The target is a thioesterase domain-containing protein from Micromonosporaceae.

Target sequence: MTPRAGELLEISRTASVQFVRPIMFRVIRTLDWTTYDGWAWLEGYELDAAGDAIARRTVFVQPAGLRRLSPTSPPAHQRTRRRTGTA

Starting minibinder: SMSDKEIEDMYVYENLFAKKYPEVIDDMEDLSDEMYDRIDLAIWRHYKRTGTMTKKVAYRIVREELQ

Co-folded model of the target and the binder:
């Protein structure tokens, strides 16, 4: 998988053992100048738990070990809805 | 300071090292970030210098850096 600009990632040991503790990362771009198959340089923002940028970093990782993060799901409490109408 | 190529070589090697000697990496999990990085660099420098690595040598390096 190739990370794209704006994606929110978790970077952990599965991407590289240098990440003893996982970080959250907002992608700026992928740099395509490495000679190693399965590795890439990523430029982006490391984020804190609140989602605020704490550092701009360029990191060398294995994209296959990255995890895409999704927004929090909508509240599961959902009532049955019908569009009102005489049909 | 290390060149981008040297950084690439080091991290590729460290990840291969972790696959070959996962028990050494597991024993390092409780170390501070600074000590972990220092030991990883020492392991890489040994491999770069000698072309070899064994479990015994890896643990010797760990022990020496913790002193």

All structures and changes in binding described here are computed predictions, unconfirmed by measurement.

K5L+Y36S is predicted to diminish binding greatly relative to the starting design, the first baseline. Binder K5, in helix 1, hydrogen-bonds to target T35, while binder Y36, in helix 3, rests against target V20. Leucine's side chain cannot form that bond, and serine lacks the ring's surface. The candidate cannot be placed reliably, so the loss of these contacts is inferred.

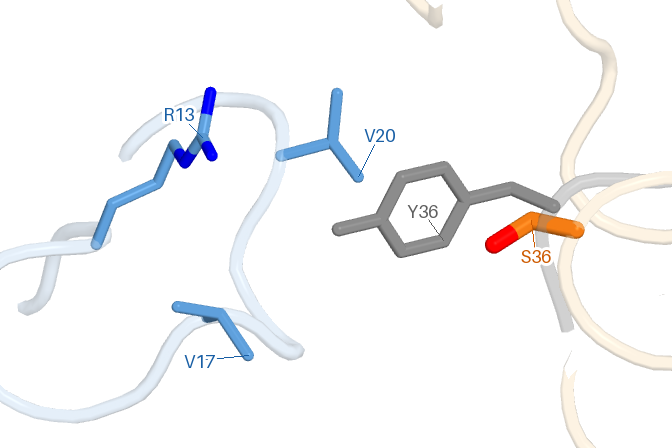
Binder Y36S is laid onto the baseline pose near target R13, V17 and V20, with the old side chain gray, the new one orange and target residues blue. In every panel, a dashed line is a polar contact in that particular model; only those that persist from model to model count as bonds in the text.

E8F+N15R brings a large predicted loss. Binder E8 hydrogen-bonds to target T34 and W41 and lies against target Y36 and F60. Binder N15 bonds to target S16 and the V17 backbone. No dependable pose emerges; bulkier side chains may disrupt either polar arrangement.

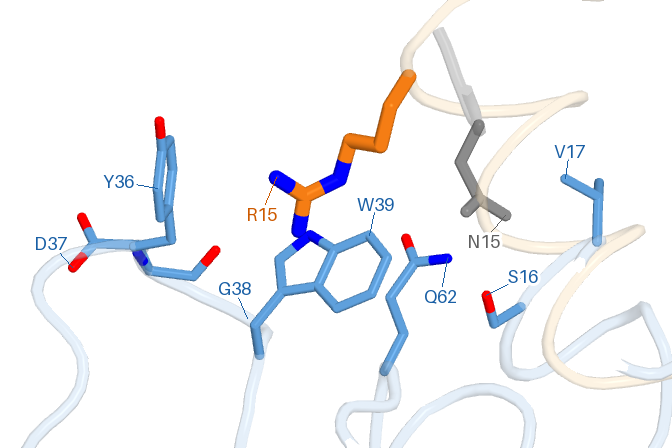
Binder N15R is overlaid on the baseline pose beside target S16, V17 and W39.

With V12S+Y36F, the modelled interaction gets much weaker. Binder V12 sits against target Y36 and W39, aromatic neighbours that probably suit a small polar serine poorly. The other swap removes only a hydroxyl from the binder ring beside target V20, but the pose is uncertain and the two effects cannot be separated.

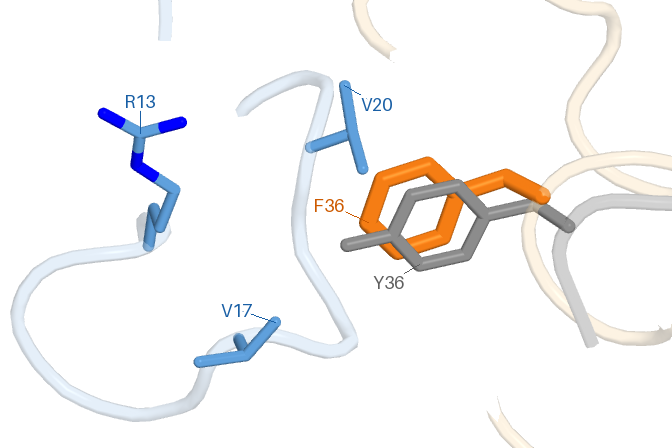
Binder Y36F is shown with target R13, V17 and V20.

E8K+I25F comes out far behind in the prediction. Lysine reverses the charge at binder position 8 and cannot accept hydrogen bonds as glutamate does from target T34 and W41. Binder I25, in helix 2, only grazes target R13. Without a trustworthy pose, either swap could contribute.

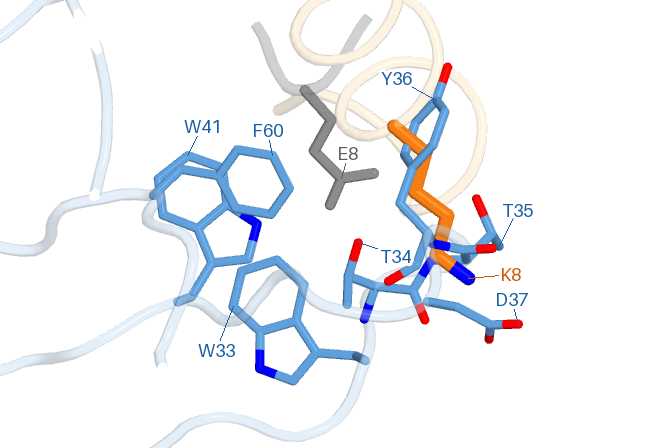
Binder E8K is superimposed on the baseline pose among target T34, Y36, W41 and F60.

V12M+I25Q is predicted to diminish binding. Methionine lengthens the binder side chain facing target Y36 and W39, while glutamine makes the one near target R13 polar. The binding geometry is unresolved, leaving the cause open.

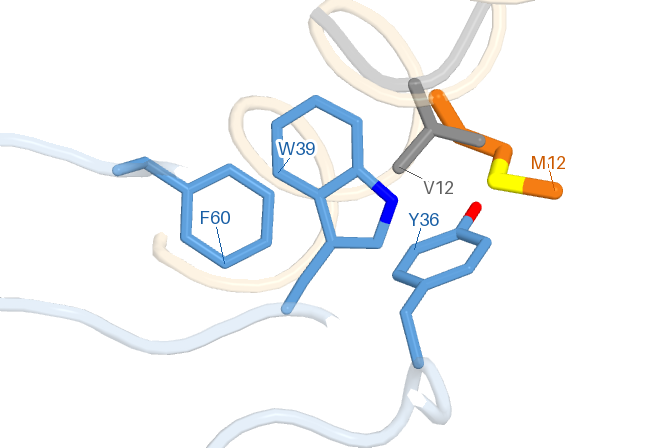
Binder V12M is laid onto the baseline pose by target Y36, W39 and F60.

For D4P+E8S, the result is a predicted loss. Binder P4 settles against target W33, which D4 only brushed. Binder S8 still touches target Y36 and F60 but lacks glutamate's hydrogen bonds to target T34 and W41. Serine is probably too short to reach them, and the proline contact apparently does not compensate.

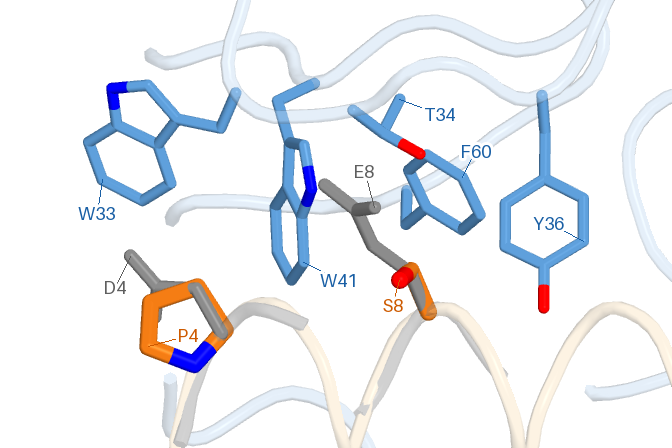
Binder D4P+E8S appears near target W33, T34 and W41, with the old binder laid onto the new pose.

V12I alone makes the modelled interaction weaker. Isoleucine keeps valine's contacts with target Y36 and W39 and adds F60, but the pose shifts. Binder K5 gains a hydrogen bond to target Y36, while binder E8 loses packing against target T34 and binder Y11 leaves target W39. One extra carbon may be enough to unsettle neighbouring contacts.

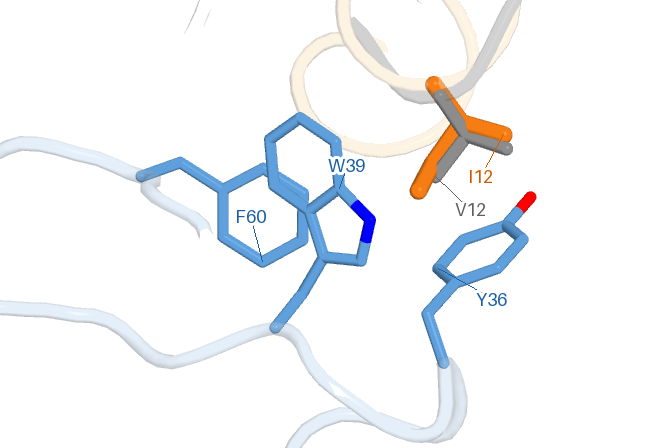
Binder V12I is shown with target Y36, W39 and F60, the old binder overlaid on the new pose.

K5L by itself gives a large predicted loss. Leucine removes the charged amine that bonded to target T35, and no reliable pose remains, suggesting that this polar contact or its charge matters. The swap is enough to account for the first candidate's loss, so the effect of binder Y36S stays unknown.

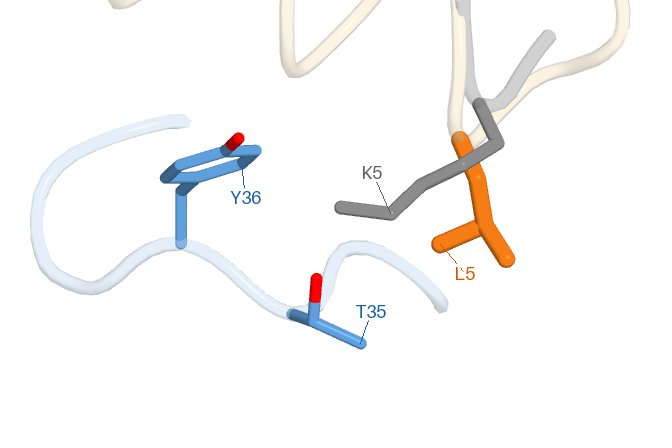
Binder K5L is placed on the baseline pose beside target T35 and Y36.

D4R is predicted to boost binding and becomes the baseline. Where aspartate scarcely reached target W33 and W41, arginine lies against both. Its long chain and flat cationic group suit tryptophan rings, a plausible source of the gain. Binder E8 also leaves target T34 and hydrogen-bonds to target T35 instead.

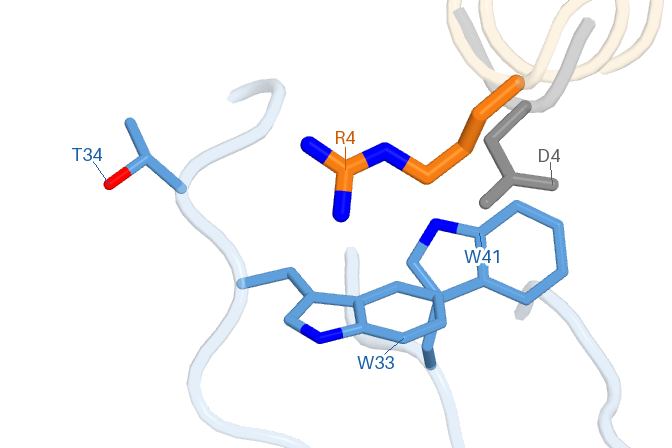
Binder D4R is shown with target W33, T34 and W41.

A18Y+D40L comes out ahead in the prediction, and both swaps are carried forward. Binder Y18 keeps alanine's contact with target V17 and adds a hydrogen bond to target R13; binder position 40 has no persistent contact before or after. Binder E14 and I25 gain contacts with target Q18 and V17 respectively, while binder Y11 and N15 lose theirs with target W39 and S16. Tyrosine offers the more visible explanation, but neither swap is tested alone.

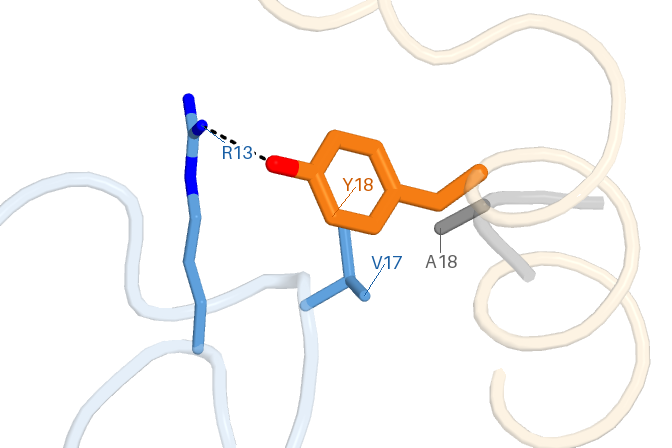
Binder A18Y appears beside target R13 and V17.

With E8A+Y18F, the modelled interaction gets far weaker. Binder A8 retains only target F60, giving up the hydrogen bonds to target T35 and W41. Binder F18 stays against target V17 but has no hydroxyl for target R13. Both polar losses may count, despite the bonds binder N15 gains to target S16 and the V17 backbone.

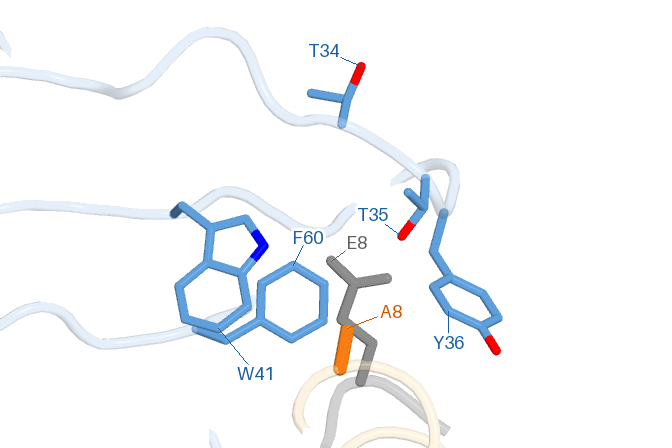
Binder E8A is shown among target T35, Y36, W41 and F60.

R4W+Y11I is predicted to diminish binding sharply. Binder W4 touches target W33 and W41 as arginine did, though without the charge. Binder I11 contacts target W39 and F60 but loses tyrosine's hydrogen bond and packing with target Q18, and the pose moves. Hydrophobic contact alone seems insufficient at one or both positions.

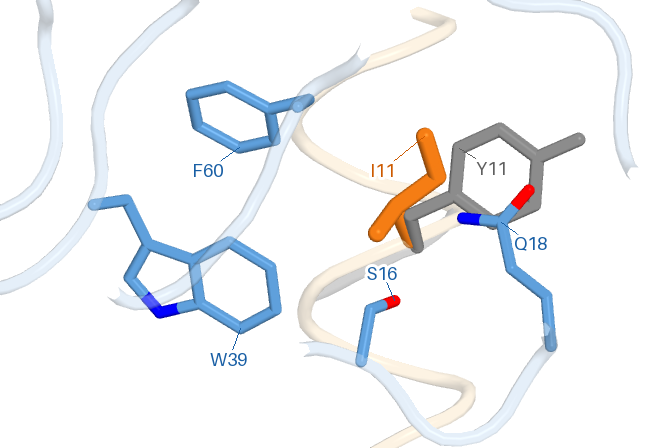
Binder Y11I is drawn with target Q18, W39 and F60, the old binder superimposed on the new pose.

E14W leaves predicted binding about level, and the baseline stands. Tryptophan keeps glutamate's contact with target V17 but gives up target Q18, including a bond to its backbone. New packing elsewhere, such as binder Y11 against target W39, may offset this.

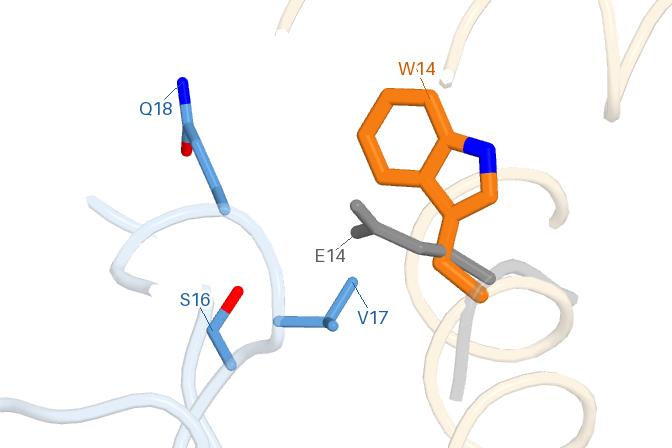
Binder E14W is shown near target S16, V17 and Q18.

E14L yields a large predicted gain and joins the baseline. Leucine also gives up target Q18 and only skims target V17, so its own contacts do not explain the result. Binder Y11 loses its bond to target Q18 but regains target W39, while binder N15 meets target S16 and bonds to the V17 backbone. Leucine may stabilize the helix or let its neighbours seat better. Removing the charge seems insufficient, since tryptophan does that too.

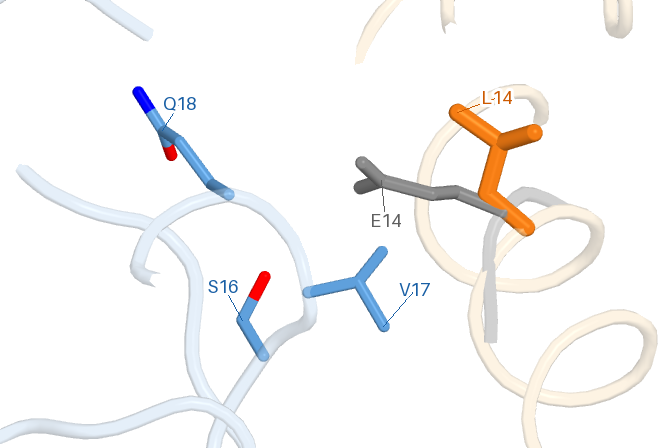
Binder E14L is shown near target S16, V17 and Q18.

D9M makes little difference to the prediction and is not kept. The binder trades a hydrogen bond to target Y36 for packing against that residue, and its own Y36 gains contact with target V17. A tyrosine offers both a hydroxyl and a ring, so either kind of partner may serve.

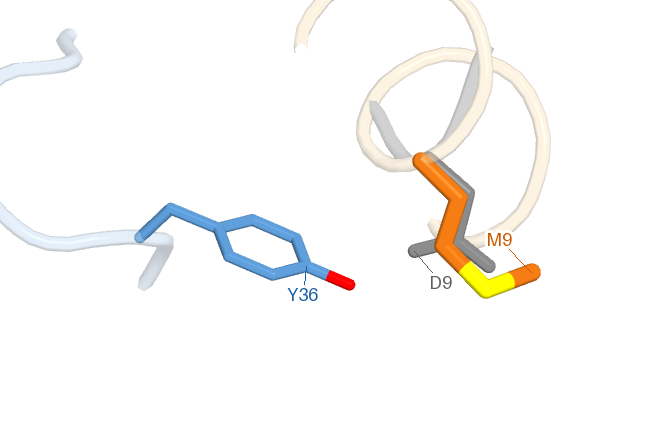
Binder D9M appears beside target Y36.

I7P+V12I comes out behind in the prediction. Proline loses binder I7's contact with target W41 and may distort the helix. Binder I12 touches the same aromatic residues as valine, yet binder Y11 again leaves target W39, as with V12I alone. Binder L40 also loses the contact with target V17 that it has in this baseline.

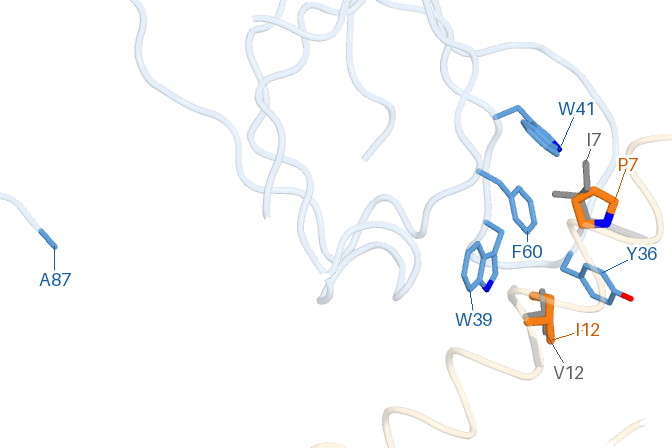
Binder I7P+V12I is drawn with target Y36, W39, W41 and F60.

I7D+K19V weakens the modelled interaction. Binder D7 hardly reaches target W41, and binder V19 loses lysine's glancing contact with target Q62. A need for nonpolar packing at binder position 7 would fit both this candidate and the preceding one, though neither isolates it.

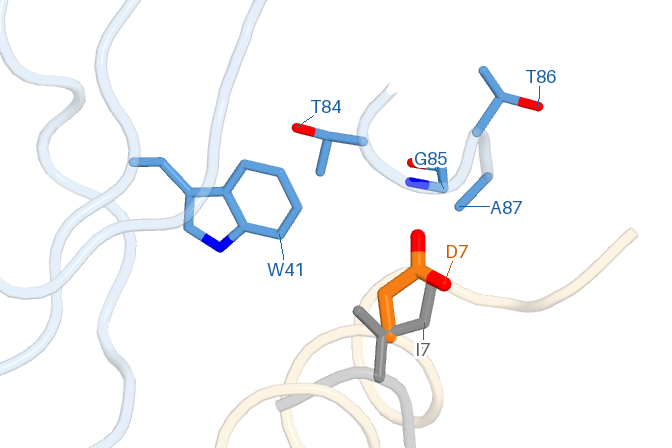
Binder I7D is shown with target W41 and T84 through A87.

With L31V, predicted binding is essentially unchanged, and the baseline stays. This binder loop residue hydrogen-bonds to target R21 through its backbone, which valine supplies just as leucine does.

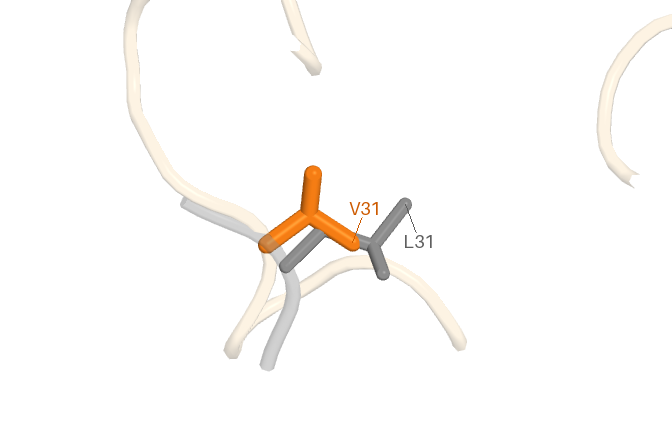
Binder L31V is shown with no target residue close enough to draw.

V12M+N15G comes out roughly even in the prediction and is not adopted. Binder M12 keeps target Y36 and W39 but loses F60. Binder G15 gives up asparagine's contacts with target S16, V17 and W39, while binder L14 closes onto target V17. The contacts do not explain why these losses cost so little.

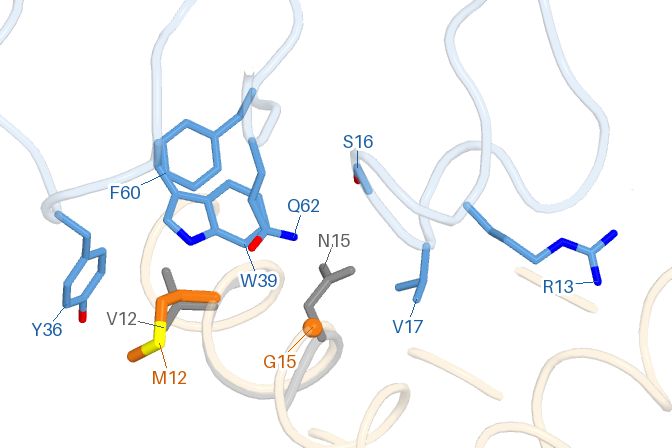
Binder V12M+N15G appears with target S16, V17, Y36, W39 and F60.

The best design overall carries D4R+E14L+A18Y+D40L. It comes out far ahead of the start in the prediction, with a confidently modelled interface.

Final sequence: SMSRKEIEDMYVYLNLFYKKYPEVIDDMEDLSDEMYDRILLAIWRHYKRTGTMTKKVAYRIVREELQ

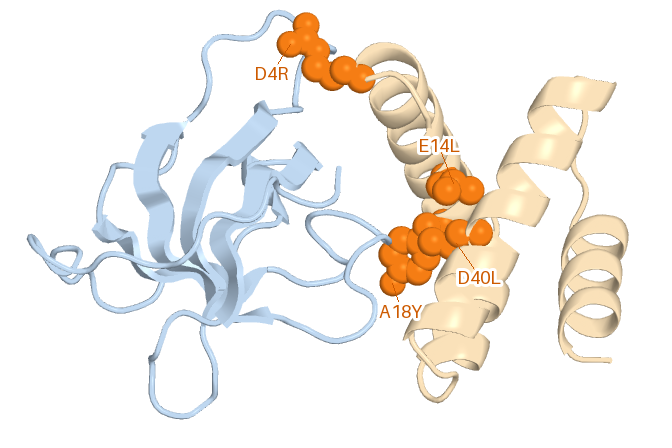
The whole final complex shows the target in pale blue and the binder in pale orange, with the side chains of D4R+E14L+A18Y+D40L as orange spheres.

The predictions favor a binder whose first helix covers the target's aromatic W33, Y36, W39, W41 and F60 with a mix of polar and nonpolar side chains. On the binder, that means arginine at 4 against the tryptophans, lysine at 5, a nonpolar residue at 7, a hydrogen-bonding glutamate at 8, tyrosine at 11 and a compact valine at 12. Beside the target loop around V17, they favor leucine at binder position 14 and, as a pair, tyrosine at 18 with leucine at 40. Binder D26 and E29 form salt bridges with target R13, and binder D33 with target R21, although no swap tests these.

Binder positions 9 and 31 tolerate the swaps tried, and N15 is dispensable at least alongside M12. The clearest swaps to avoid are K5L and V12I, each a predicted loss on its own. Every candidate that replaces binder I7, E8, Y11 or Y36 also falls behind in the prediction, though that evidence comes only from paired swaps.